The target was a muconolactone Delta-isomerase family protein from Actinomycetes.

Target sequence: MIGRTVTGADPAEFLVTIDFTRPADMSDSDLGALRRAEAQRARELSESGHLVRLWRVPGRWANWGLWHATDRTELDQILASLPLFPLAAITVHATATHPNDPLRGTTPPRPNDDEGQQSTWPQSL

Starting minibinder sequence: SEELQKGMASFLQSLIDKYKETKDPEVLQVFRVFFKLYKRDFKKNGGDKEEKASLEKQYKELQ

Structure prediction before any mutation:
């Protein structure tokens, strides 16, 4: 598939970047409690298949994450459920399967052919 | 935004439920901190008044 995958057709994959800002009036104890809750929520979201990967950004209170959701609406609701959400500046990048992705356990679609074939597009797991 | 407040409220509800189950004081601490931030967002952007009132009532019943 050379074109783009839009929401609502297949499970969507999103690259999400989050930068956090600590409120000046938040105590270390309260921040610590939120961070521990964030870690637990992240584990739950990983177990449910929504959070696939998470990377720390060196030198900044920030992360990049690879997320799965049925569409952008569900993703936004999931992100809003994160304990650190009120402190977060979030950017969402929709993605699509690239035929040269070395991690494709899948067959990329043929150009101009979308009939559920195999060979060229990612296989679902 | 209004769409995102639904997620925040869902998390607050899960914290209430978890506190009832575990009585872990850290769960209540997280609720209190998050609810303060939720209310700040609500004041700025508005939201579902019935949902907010329900959360407030449930929180007071845990005290």
């Amino acid at each position: 598939m050379i074109g783009r995958t839009v929401t609502g057709a297949d499970p969507a994959e999103f690259l999400v970047t989050i930068d956090f800002t600590r409120p000046a009036d938040m105590s270390d104890s309260d921040l610590g409690a939120l961070r521990r809750a964030e870690a637990q929520r992240a584990r739950e979201l990983s177990e449910s298949g929504h959070l696939v990967r998470l990377w720390r950004v060196p030198g900044r209170w920030a992360n990049w994450g690879l997320w799965h959701a049925t569409d952008r609406t569900e993703l936004d609701q999931i992100l809003a459920s994160l304990p650190l959400f009120p402190l977060a500046a979030i950017t969402v990048h929709a993605t699509a399967t690239h035929p040269n992705d070395p991690l494709r356990g899948t067959t990329p679609p043929r150009p101009n052919d979308d009939e559920g074939q195999q060979s060229t597009w990612p296989q679902s797991l | 935004s209004e769409e995102l407040q639904k997620g925040m409220a869902s998390f607050l509800q899960s914290l209430i439920d978890k506190y009832k189950e575990t009585k872990d004081p850290e769960v209540l601490q997280v609720f209190r901190v998050f609810f303060k931030l939720y209310k700040r967002d609500f004041k700025k952007n508005g939201g579902d008044k019935e949902e907010k009132a329900s959360l407030e009532k449930q929180y007071k019943e845990l005290q």

All structures and binding outcomes described here were predicted by computer, and none was measured.

The first trial put arginine in place of Met8 and lysine in place of Arg40 in the binder. Met8, on helix 1, lay against target Ala80 and Phe85, while Arg40, on helix 2, formed a salt bridge with target Asp25. The pair came out behind the starting design in the prediction. Arg8 kept the same neighbours, but Lys40 held no lasting contact. A charge beside a nonpolar patch may have been costly, although the two mutations were not separated. The starting sequence remained the working design.

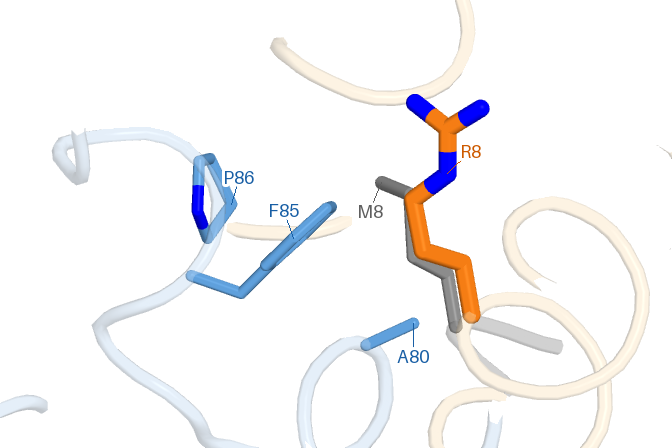
Arginine in place of Met8 near target Ala80, Phe85 and Pro86, with the old side chain gray, the new one orange and target residues blue. Only one of the repeated predictions is pictured each time, with dashes for its possible hydrogen bonds; the text follows the consensus of the predictions, so the two can differ.

Next came glutamine in place of Glu3, a helix 1 residue that only grazed target Gln77. The prediction put the variant level with the working design, and it was not kept. Gln3 rested against target Thr73, but neither this contact nor the removal of the charge seemed to matter much.

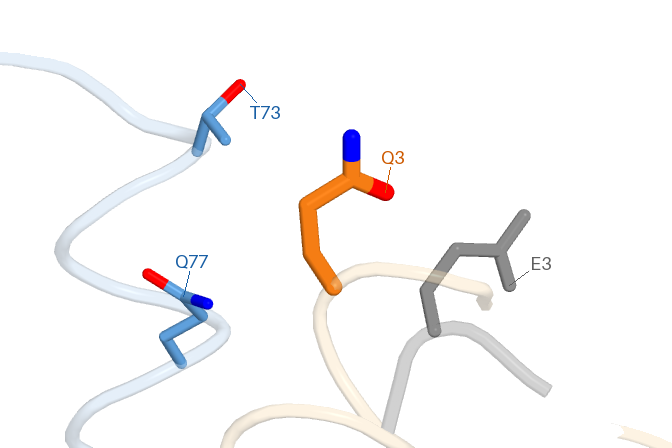
Glutamine in place of Glu3, with target Thr73 and Gln77.

Phenylalanine was then tried in place of Gly7, where helix 1 passed close to target Gln77, Ala80 and Ser81 with little contact. This variant fell far behind in the prediction. The ring met Gln77 and Ala80, but binder Leu4 and Met8 lost target Ala80, and binder Phe11 lost target Ser81. The added bulk probably propped the helix away from the surface.

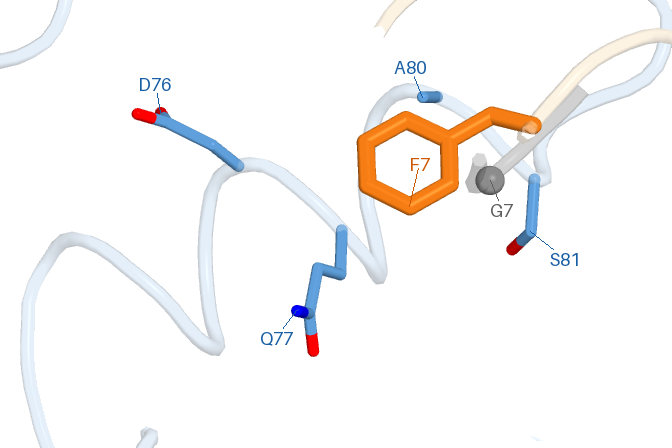
Phenylalanine in place of Gly7, with target Asp76, Gln77, Ala80 and Ser81.

On helix 2, phenylalanine went in place of Val30, which sat against target Ala33 and Ala37. The result was far behind the working design, and the binder could not be placed on the target with confidence. Two alanines let a partner helix approach closely, so there may have been no room for a ring.

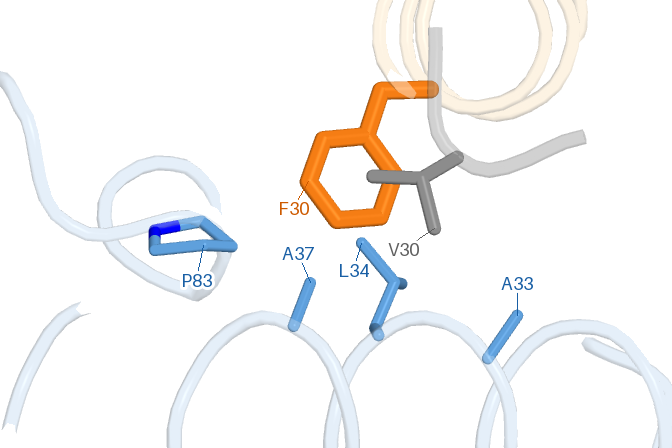
Phenylalanine in place of Val30, with target Ala33, Leu34, Ala37 and Pro83.

The fifth trial used valine in place of Gly7, the residue skimming target Gln77, Ala80 and Ser81. Predicted binding came out far behind. Val7 touched target Ala80, displacing binder Leu4 and Met8 from it, and Leu4 also lost target Asp76. Together with the phenylalanine result, this suggested that glycine's lack of a side chain let helix 1 lie flat.

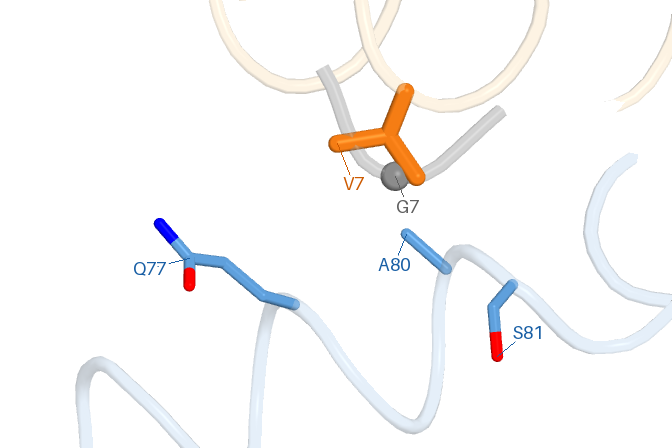
Valine in place of Gly7, with target Gln77, Ala80 and Ser81.

Tryptophan in place of Phe11 was combined with methionine in place of Lys36. Phe11 had covered target Ser81 and Pro83, and Lys36 had paired with target Asp25. The prediction placed the combination behind. Trp11 kept Pro83 and exchanged Ser81 for target Ala37, while Met36 found no stable partner. Either the larger ring or the missing salt bridge could have been responsible.

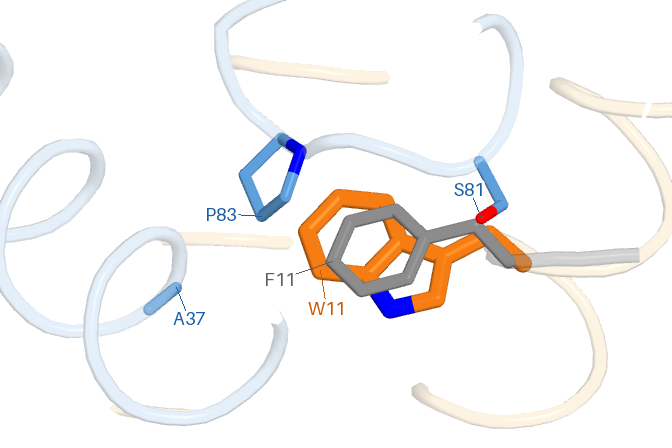
Tryptophan in place of Phe11, with target Ala37, Ser81 and Pro83.

Glutamine in place of Val30 altered the contact with target Ala33 and Ala37. It came out behind in the prediction. Gln30 lay against target Pro83 instead, and the binder shifted: its Met8 and Phe11 gained contacts in the target's Phe85–Pro86 region, while its Leu4 and Met8 left target Ala80. A longer, polar side chain apparently could not occupy valine's seat.

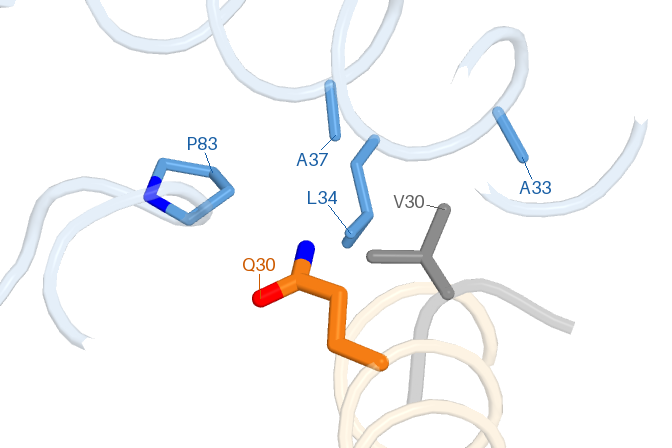
Glutamine in place of Val30, with target Ala33, Leu34, Ala37 and Pro83.

The eighth trial placed glutamine in place of Arg40, the salt-bridge partner of target Asp25. It came out about even in the prediction and was not adopted. Gln40 made no persistent contact, so the bridge seemed dispensable, as exposed ion pairs often are. This pointed indirectly to Arg8 as the likelier liability in the first trial.

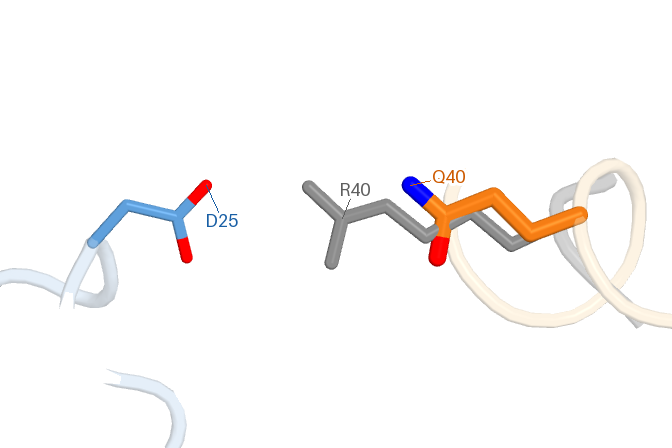
Glutamine in place of Arg40, with target Asp25.

Isoleucine in place of Val30 added one carbon to the side chain facing target Ala33 and Ala37. The prediction left this variant far behind. Ile30 touched both alanines, and the only contact lost was between binder Phe11 and target Ser81. That hardly explained so large a drop, though a tight size limit would fit all the mutations tried here.

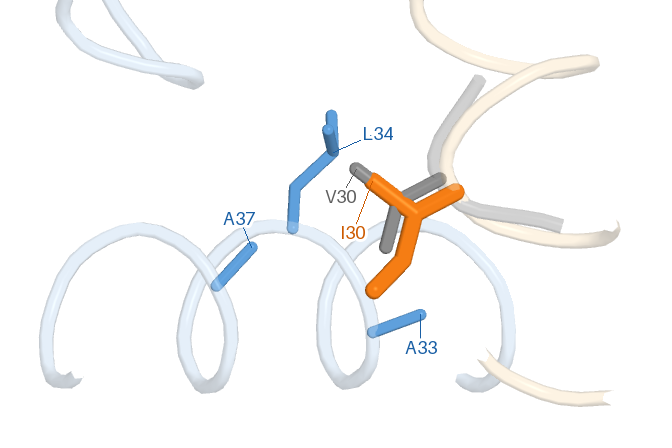
Isoleucine in place of Val30, with target Ala33, Leu34 and Ala37.

One turn along helix 2, lysine was tried in place of Val33, which nestled against target Asp30 and Leu34. It came out far behind, and the prediction offered no reliable binding arrangement. Although lysine might have paired with the aspartate, a long, charged chain was probably a poor substitute for a compact nonpolar one beside the leucine.

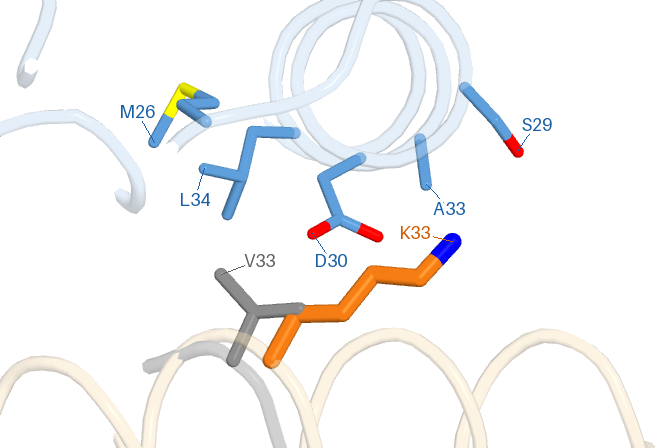
Lysine in place of Val33, with target Met26, Ser29, Asp30, Ala33 and Leu34.

Glutamate in place of Val30 and phenylalanine in place of Val33 were then introduced together. The valines had spanned target Asp30, Ala33, Leu34 and Ala37. In the prediction the double mutant trailed by a wide margin, and its position on the target was uncertain. Burying a charge and crowding in a ring were both plausible causes.

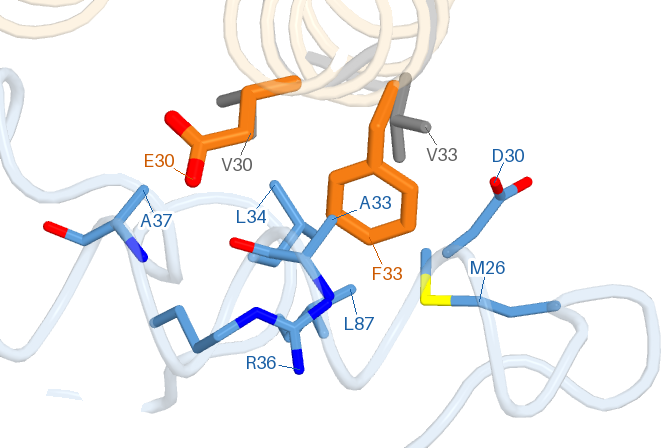
Glutamate in place of Val30 and phenylalanine in place of Val33, laid onto the earlier pose, with target Asp30, Ala33, Leu34 and Ala37.

The twelfth trial paired asparagine in place of Phe11 with aspartate in place of Glu26. Phe11 had lain over target Ser81 and Pro83; Glu26, on helix 2, had touched target Ala33 and both leaned on and formed a salt bridge with target Arg36. The variant came out far behind in the prediction. Asn11 reached only Ser81, Asp26 kept only the bridge, and binder Leu4 and Met8 slipped off target Ala80. Both shorter side chains gave up nonpolar contact, which may have outweighed small gains elsewhere.

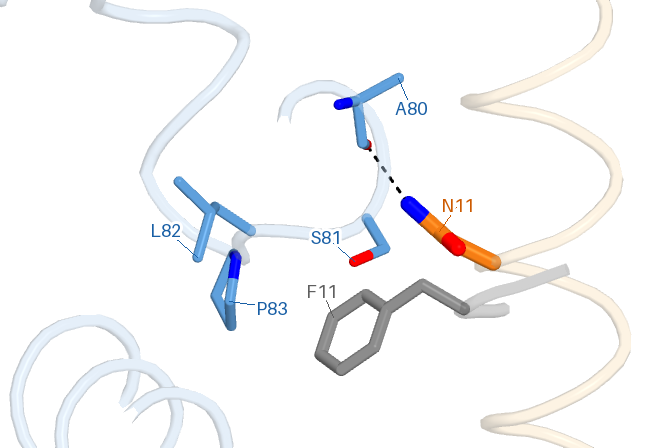
Asparagine in place of Phe11, with target Ala80, Ser81, Leu82 and Pro83.

Phenylalanine was next tried in place of Leu37, a helix 2 residue that rested on target Pro86. The prediction put it far ahead, and it became the working design. Phe37 reached target Pro23, Asp25 and Met26, although binder Met8 lost target Ala80 and binder Lys36 lost its bridge to target Asp25. The ring probably filled space beside this loop, where proline and methionine make good partners for an aromatic group.

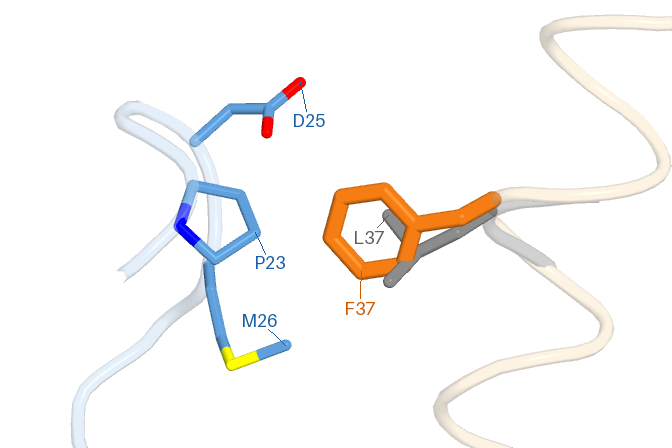
Phenylalanine in place of Leu37, with the old binder laid onto the new pose, beside target Pro23, Asp25 and Met26.

On this background, methionine in place of Phe11 accompanied valine in place of Glu26. In the working design's model, Phe11 contacted target Pro83, Phe85 and Pro86, while Glu26 only brushed target Arg36, Ala37 and Gln40. The pair landed far behind in the prediction. Met11 retained only Pro86, and Val26 touched Ala37. Losing the ring was a plausible cause, but Phe11 was never mutated alone.

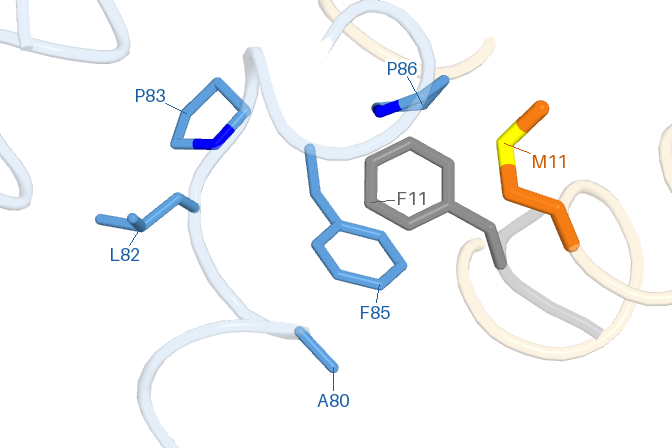
Methionine in place of Phe11, with target Ala80, Leu82, Pro83, Phe85 and Pro86.

The fifteenth trial combined tryptophan in place of Phe34 with asparagine in place of Arg40. Phe34, on helix 2, lay among target Leu34, Pro86 and Leu87, and Arg40 bridged to target Asp25. The variant came out level in the prediction and was set aside. Trp34 kept those neighbours, added target Met26 and hydrogen-bonded to the backbone of target Pro83. Asn40 had no steady contact, and binder Asp24 came near the like-charged target Glu44. Gains and losses may have cancelled, or all may have been small.

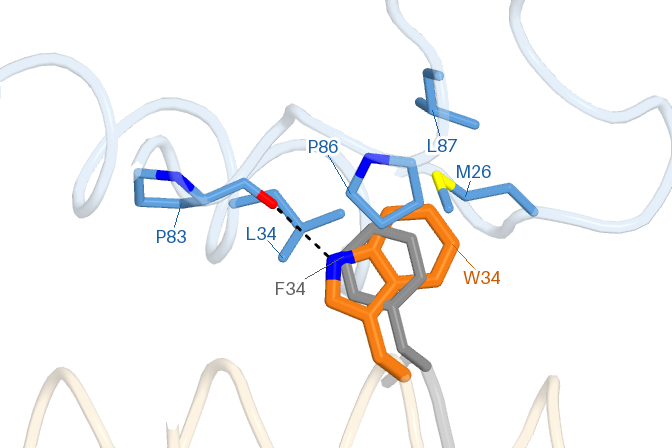
Tryptophan in place of Phe34, with target Met26, Leu34, Pro83, Pro86 and Leu87.

Asparagine in place of Phe34 removed the ring from among target Leu34, Pro86 and Leu87. The prediction ranked it neither ahead nor behind, so the working design stood. Asn34 gave up those contacts but formed a hydrogen bond to the backbone of target Pro83. The bond may have compensated, or this position may have contributed less than its contacts implied.

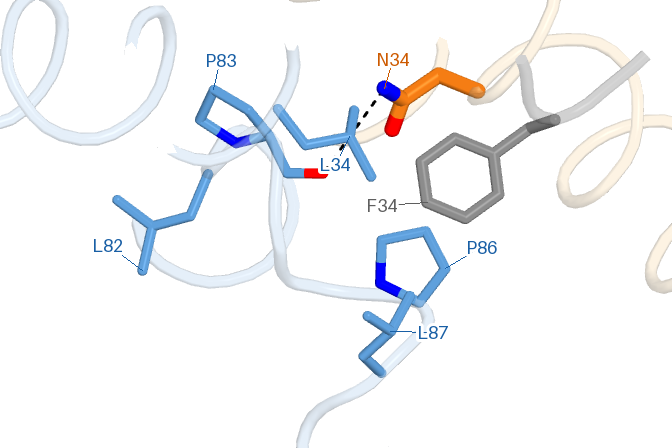
Asparagine in place of Phe34, with target Leu34, Leu82, Pro83, Pro86 and Leu87.

Glutamine in place of Glu3 was then tried with alanine in place of Asp41, on helix 2. Neither acidic residue held a steady contact with the target. Together the mutations came out ahead in the prediction, and both entered the working design. Gln3 settled against target Thr73, Asp76 and Gln77, binder Lys6 gained target Gln77, and binder Met8 regained target Ala80; Ala41 made no lasting contact. Shedding negative charge may have eased the approach to acidic parts of the target. However, Gln3 alone had made no difference on the earlier background, so neither mutation could be credited separately.

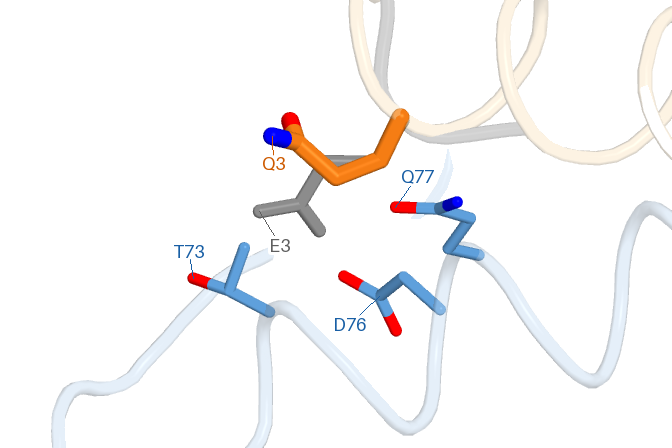
Glutamine in place of Glu3, with the old binder laid onto the new pose, beside target Thr73, Asp76 and Gln77.

Asparagine went in place of Glu26, which now lay against target Ala33 and Arg36 and formed a salt bridge with the arginine. This mutation came out behind in the prediction. The binder adopted a different pose, with Asn26 touching target Ala37 and hydrogen-bonding to target Gln40. Glutamate's charge and reach together had probably helped to position helix 2.

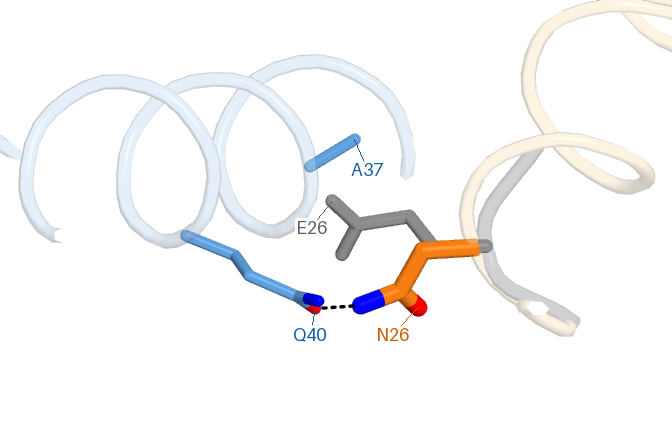
Asparagine in place of Glu26, with the old binder laid onto the new pose, beside target Ala37 and Gln40.

The nineteenth trial put isoleucine in place of Leu4, a helix 1 residue touching target Phe85. The two designs came out even in the prediction, and leucine was retained. Ile4 kept Phe85 and added target Ala80 and Trp121 with no evident benefit, suggesting that either aliphatic shape served.

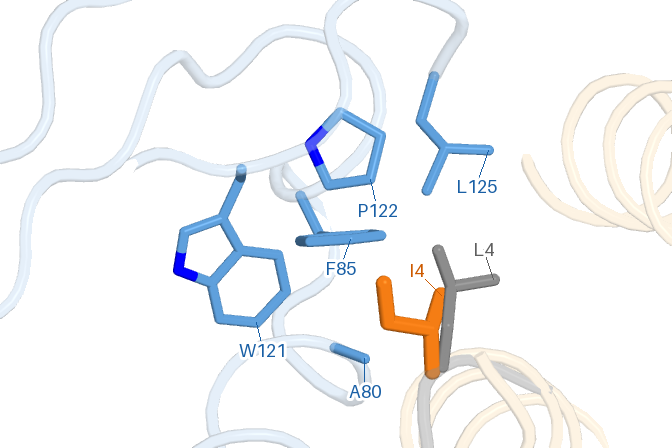
Isoleucine in place of Leu4, with target Ala80, Phe85, Trp121, Pro122 and Leu125.

The best design overall carried glutamine in place of Glu3, phenylalanine in place of Leu37 and alanine in place of Asp41. It came out far ahead of the start in the prediction, with a confidently modelled interface.

Final sequence: SEQLQKGMASFLQSLIDKYKETKDPEVLQVFRVFFKFYKRAFKKNGGDKEEKASLEKQYKELQ

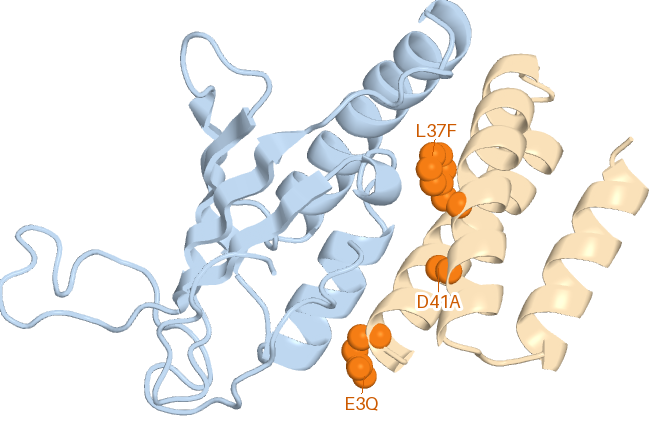
The final complex, with the target pale blue, the binder pale orange and side chains that differ from the start as orange spheres.

For this target, the predictions favored two closely seated helices. On binder helix 1, they favored glycine at position 7, leucine or isoleucine at 4 against target Phe85 and, less certainly, methionine at 8 by target Ala80 and phenylalanine at 11 over target Pro83. On helix 2, they favored glutamate at 26 for target Arg36 and compact valines at 30 and 33 against the target's Asp30–Ala37 stretch. Binder Gln29 hydrogen-bonded to target Ser29 and Asp30 but was untested. The largest predicted gain came from phenylalanine at 37, which in the final model lay against target Met26, Pro86 and Leu87. Neutral residues at 3 and 41 helped as a pair, while 34 and 40 were tolerant. The changes to avoid were added bulk at 7 or 30, a long charged side chain at 33 and loss of the glutamate at 26.